Client: The target is a bacteriophage minor capsid protein from Lysinibacillus: MMSFFYGVLEHLKGIELLYAPLKFDLLDTSTESMCFRFIPVSPAKKMFDGEIKNVQFQVLTKSKNQDKAYTALCKIRDALELQNEAIQASDFKLIVCECYTEPSFVEKTSASEFIYTALFRAELEVI

The starting minibinder is: GFDREDLKLLPDIRRAIVYHRHSDAEEYREEFLELLRALMARRGAKGDPEAVRKLKELRAAFLAFAARRDPESYAVLSRAYDRVRASN

Consultant: Every structure here, and every judgment of whether binding rises, falls or holds, is computed rather than measured.

Client: Would the V18I mutant bind the target better or worse than the starting design, our reference?

Consultant: Worse, by prediction. Val18, in the binder's first helix, rests against the target's Ile95 and Glu125. Isoleucine keeps the contact with Ile95 but loses the one with Glu125. It adds only one carbon, which suggests a close fit with little room to spare.

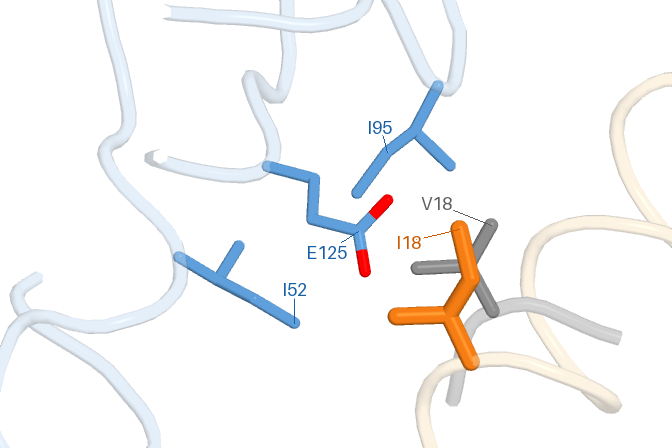
V18I near the target's Ile52, Ile95 and Glu125, with the old side chain gray, the new one orange and target residues blue. Throughout, dashed lines are the polar contacts of just the one model drawn; a bond that most other predictions lack is treated as absent in the text.

Client: Hypothetically, would Y81W make the binder worse at binding or better?

Consultant: Neither; predicted binding is about the same. Tyr81, in the binder's fourth helix, only grazes the target's Glu85, and tryptophan makes no lasting contact. There was apparently little to lose. The reference keeps its tyrosine.

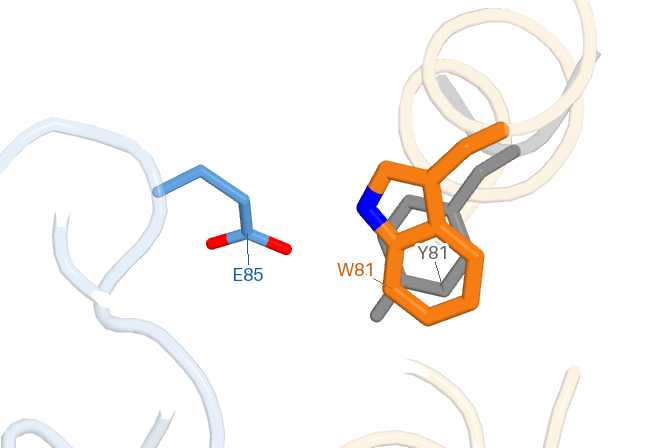
Y81W beside the target's Glu85.

Client: Suppose I say Y19W would impair recognition of the target. True?

Consultant: True; predicted recognition is severely impaired. Tyr19, in the binder's first helix, lies against the target's Phe48, Ile52 and Glu123 and hydrogen-bonds to that glutamate. With tryptophan, no reliable bound arrangement emerges. The larger ring system probably fits poorly, and it lacks tyrosine's hydroxyl.

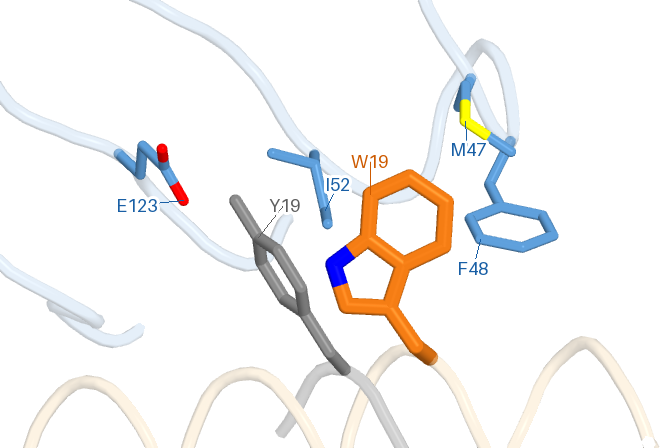
Y19W among the target's Met47, Phe48, Ile52 and Glu123.

Client: What is the verdict on R14E?

Consultant: Highly detrimental in the prediction, with no dependable placement of the binder. Arg14, in its first helix, only brushes the target's Asn84, Glu85, Leu94 and Ile95. But this face of the target is rich in acidic residues, so turning a positive charge negative plausibly introduces repulsion, even where contact is light.

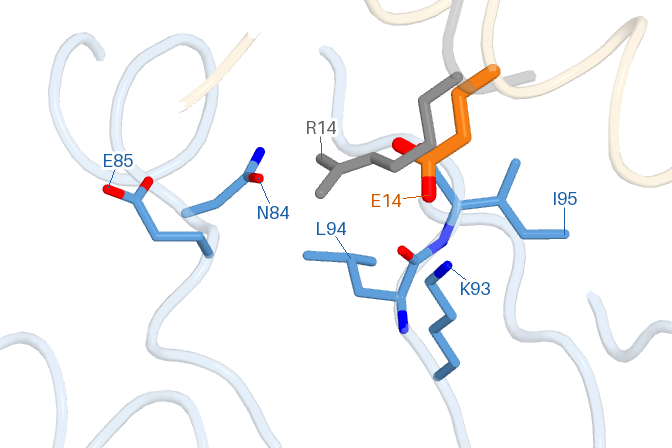
R14E near the target's Asn84, Glu85, Lys93, Leu94 and Ile95.

Client: Would the R15V mutant bind better or worse than the reference?

Consultant: Far worse, as modelled. Arg15, next along the binder's helix, lays its side chain across the target's Ile95 and Val96 and forms salt bridges with Glu98 and Glu123. The valine mutant has no convincing docked position. Valine is hydrophobic, but it offers neither the reach nor the charge, a likely reason it cannot stand in.

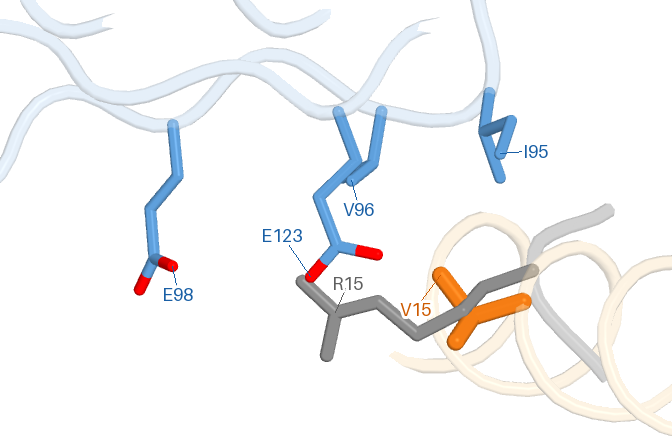
R15V facing the target's Ile95, Val96, Glu98 and Glu123.

Client: Would V18F weaken binding or strengthen it?

Consultant: It is expected to weaken it greatly. Where the binder's valine nestled against the target's Ile95 and Glu125, phenylalanine leaves the whole complex uncertain. Together with the isoleucine result, this points to a size limit: a little extra bulk hurts, and a ring hurts much more.

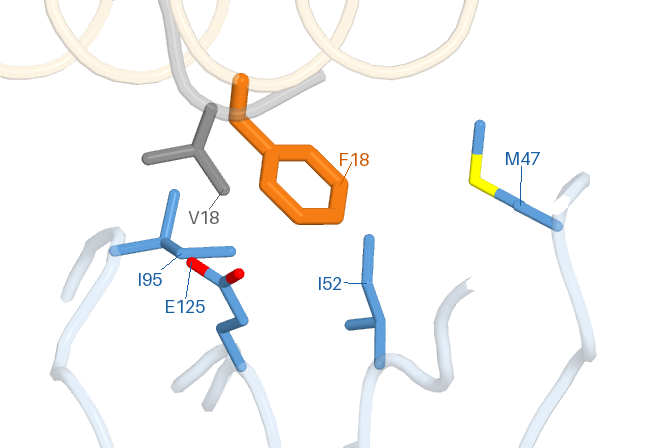
V18F near the target's Met47, Ile52, Ile95 and Glu125.

Client: Is it true that R85F would impair recognition?

Consultant: True, according to the prediction. Arg85, in the binder's fourth helix, hydrogen-bonds to the backbone of the target's Leu82, and both leans on the target's Glu85 and forms a salt bridge with it. Phenylalanine can make neither polar interaction and just skims that glutamate. The spot seems to call for a charged hydrogen-bond donor.

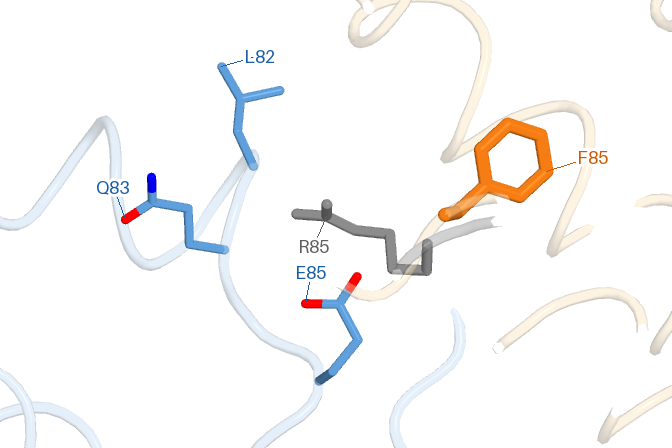
R85F beside the target's Leu82, Gln83 and Glu85.

Client: Your verdict on Y19R?

Consultant: Very detrimental to predicted binding. Arginine gives up tyrosine's contacts with the target's Ile52 and Glu123 and hardly reaches Phe48. The interface also rearranges. The binder's Arg14 and Tyr74 pick up polar contacts with the target's Glu125, and its Val18 meets the target's Ile52. Meanwhile its Arg15 and Val18 leave the target's Ile95, and its Arg4 loses a salt bridge to the target's Asp78. As tryptophan also fares badly, tyrosine's particular shape and hydroxyl seem to hold the helix in position.

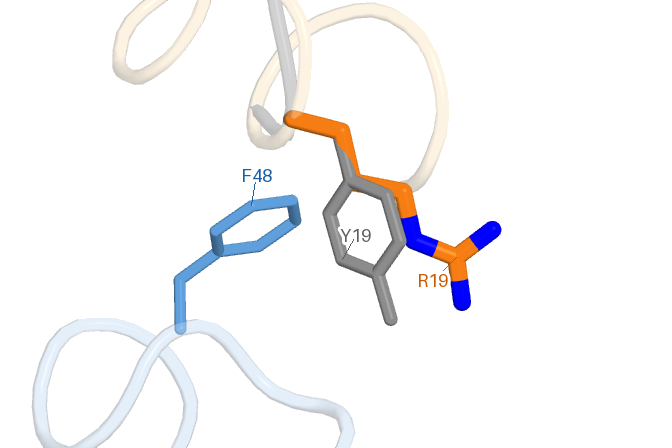
Y19R near the target's Phe48, with the old binder laid onto the new pose.

Client: Would the Y28I mutant bind better or worse than the reference?

Consultant: Worse, the prediction says. Tyr28 reaches from the binder's second helix to the target's Phe48, while the shorter isoleucine makes no consistent contact. The binder's His22 gains a hydrogen bond to the target's Glu51, but that apparently does not make up for losing an aromatic partner for Phe48.

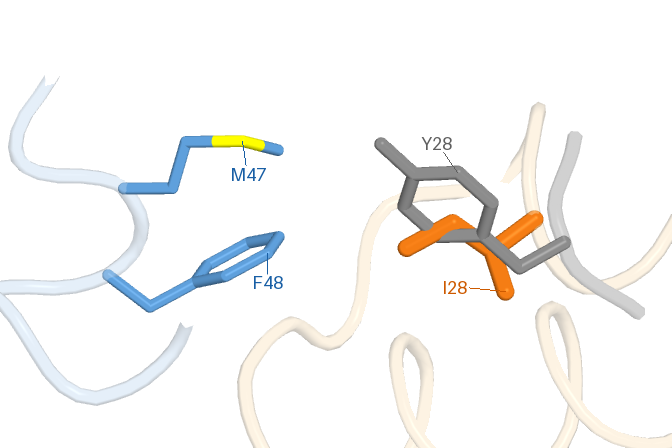
Y28I near the target's Met47 and Phe48.

Client: Hypothetically, would L33F make binding worse or better?

Consultant: Worse, as computed. Neither leucine nor phenylalanine at this position in the binder's second helix keeps in touch with the target, so the contacts do not explain it. The larger side chain might disturb the binder's own packing.

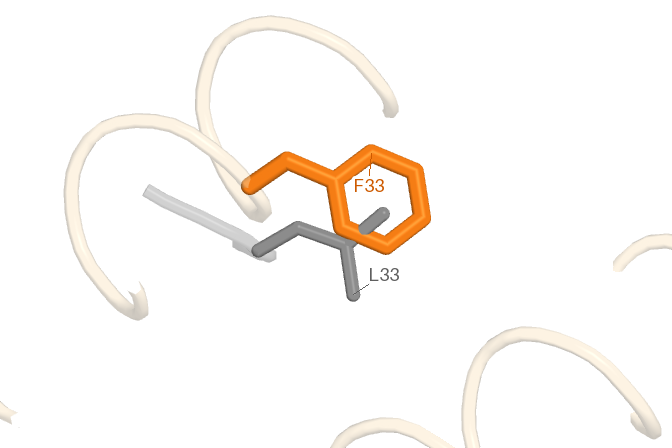
L33F, with no target residue close enough to be drawn.

Client: Say I claim R4A would impair recognition. Is that true?

Consultant: Yes, recognition is predicted to suffer. Arg4, in a loop near the binder's N-terminus, forms a salt bridge with the target's Asp78 and lies against its Leu82. Alanine loses both. Arginine seems to suit this target helix because its charged tip and hydrocarbon stem each find a partner.

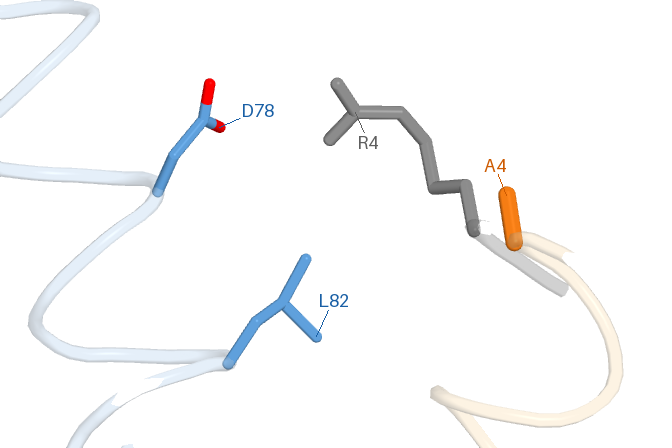
R4A opposite the target's Asp78 and Leu82.

Client: And the verdict on S23F?

Consultant: Strongly detrimental, by prediction. Ser23, in the loop after the binder's first helix, sits against the target's Phe48. Another aromatic ring might seem a natural partner, yet the mutant yields no trustworthy complex. The binder's Tyr19, His22 and Tyr28 already surround that target residue, so there may be room only for something small.

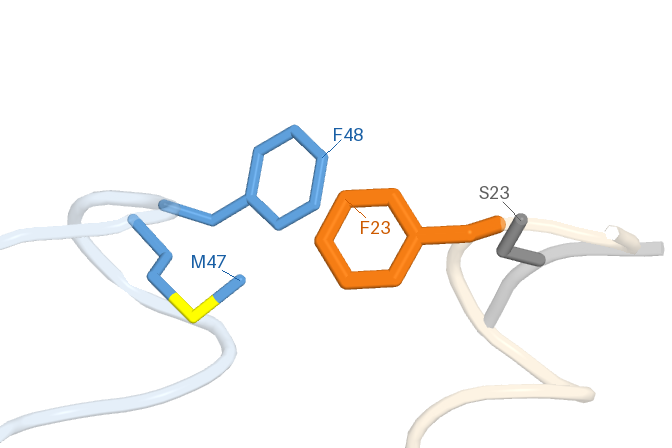
S23F next to the target's Met47 and Phe48.

Client: Would the V18K mutant bind better or worse than the reference?

Consultant: Far worse in the modelling, with no well-defined binding position. Lysine could in principle pair with the target's Glu125, but the binder's valine also covers the target's hydrophobic Ile95. A long, charged side chain probably sits badly in that confined space. As with isoleucine and phenylalanine, going larger than valine costs predicted binding.

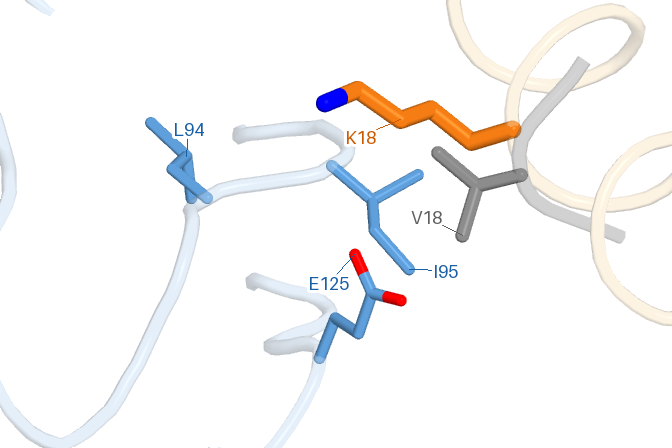
V18K near the target's Leu94, Ile95 and Glu125.

Client: Would D12M make the binder worse at binding or better?

Consultant: Better, by prediction, and this mutant becomes the reference. Asp12, in the binder's first helix, puts a negative charge close to the target's Glu98. Methionine is neutral and makes only glancing contact with the target's Val96 and Glu98. The gain therefore probably owes more to removing repulsion than to new packing.

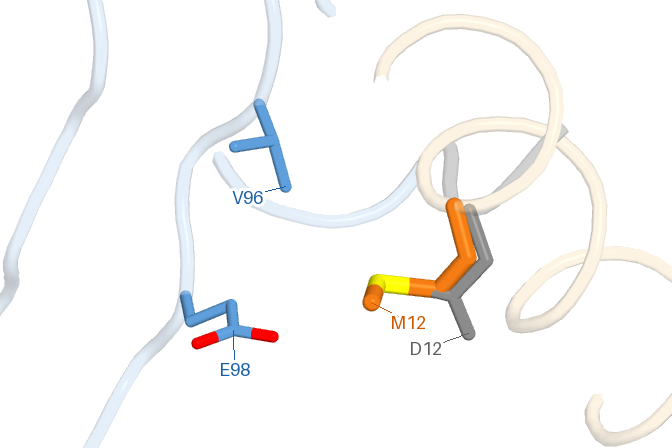
D12M beside the target's Val96 and Glu98.

Client: True or not: L7F would impair recognition?

Consultant: True; predicted recognition falls below the D12M reference. Leu7, early in the binder's first helix, scarcely touches the target's Leu82. Phenylalanine presses against it, and the binder's Arg15 gains packing with the target's Glu123. Those added contacts do not account for the decline, and they show that touching more of the target is no guarantee of improvement.

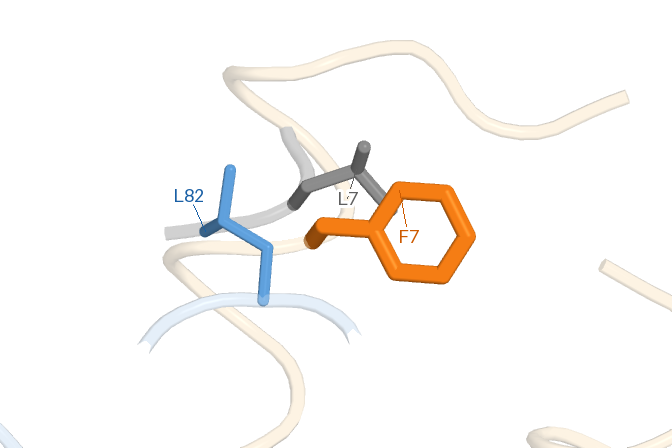
L7F beside the target's Leu82.

Client: Verdict on L7V?

Consultant: Severely detrimental, as predicted against the same reference. Valine also makes firmer contact with the target's Leu82 than leucine did, and the binder's Arg15 again settles against the target's Glu123. This time, though, the binder's Arg4 loses its packing on Leu82, which may contribute. With both a larger and a smaller replacement faring worse, leucine's shape seems to matter.

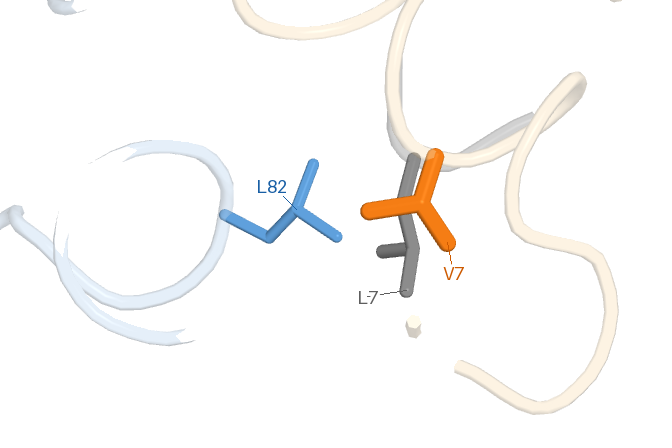
L7V next to the target's Leu82.

Client: Would the P11N mutant bind better or worse than the reference?

Consultant: Better, in the prediction, so it joins D12M in the reference. Pro11, in the binder's first helix, rests on the target's Val96. Asparagine trades that for a hydrogen bond to the backbone of the target's Glu81, which proline cannot donate. The binder's Leu7 also closes onto the target's Leu82, and its Arg15 onto the target's Glu123. Similar packing appeared in the position 7 mutants, so the hydrogen bond is the likelier explanation, perhaps helped by removing proline from a helix.

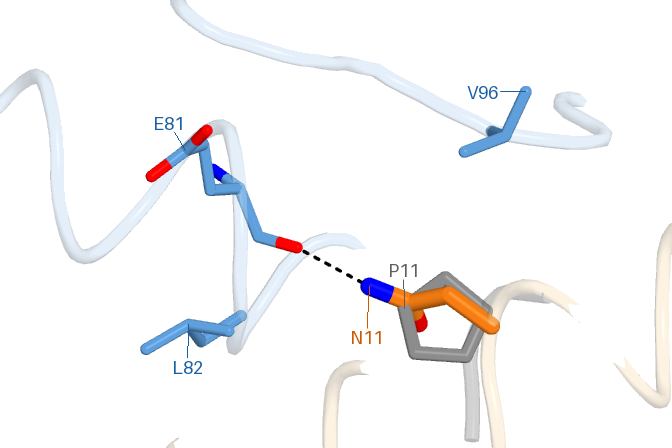
P11N among the target's Glu81, Leu82 and Val96.

Client: Which design comes out best overall?

Consultant: The P11N/D12M mutant, which is predicted to bind far better than the starting design and has a confidently modelled interface. Its sequence is: GFDREDLKLLNMIRRAIVYHRHSDAEEYREEFLELLRALMARRGAKGDPEAVRKLKELRAAFLAFAARRDPESYAVLSRAYDRVRASN

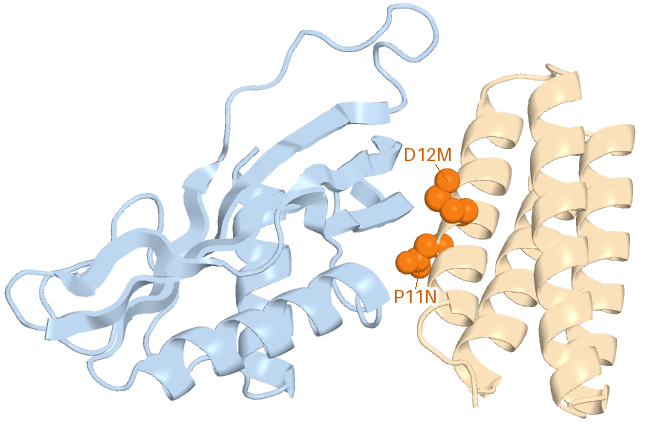
The whole final complex, with the target pale blue, the binder pale orange and the side chains that differ from the start as orange spheres.

Client: So what does this target want from a binder?

Consultant: The predictions favor a helix that lies across the target's Ile95 and Ile52 and leads up to Phe48, with closely fitted side chains. On the binder, that means a compact valine at 18, a tyrosine at 19 that both packs and hydrogen-bonds to the target's Glu123, a small residue at 23 and an aromatic ring at 28.

Around that core, they favor positive charges and hydrogen-bond donors. In the final model, the binder's Arg4 pairs with the target's Asp78 and Glu81, despite lying near the target's Arg77. The binder's Arg15 pairs with the target's Glu123, and its Arg85 with the target's Glu85. Its Arg14 hydrogen-bonds to the target's Asn84 and the backbone of Ile95. The binder's Arg21 and His22 engage the target's Glu125, though no substitution tested them. Asparagine is favored at binder position 11, to reach the target's backbone, and leucine at 7, against the target's Leu82.

The predictions argue against acidic residues at binder positions 12 and 14, extra bulk at 18, 19 or 23, and replacing the arginines at 4, 15 or 85 with hydrophobic residues. Positive charge does not help everywhere, as the mutants at 18 and 19 show, and even Leu33, which makes no steady contact with the target, is better left as leucine than enlarged to phenylalanine.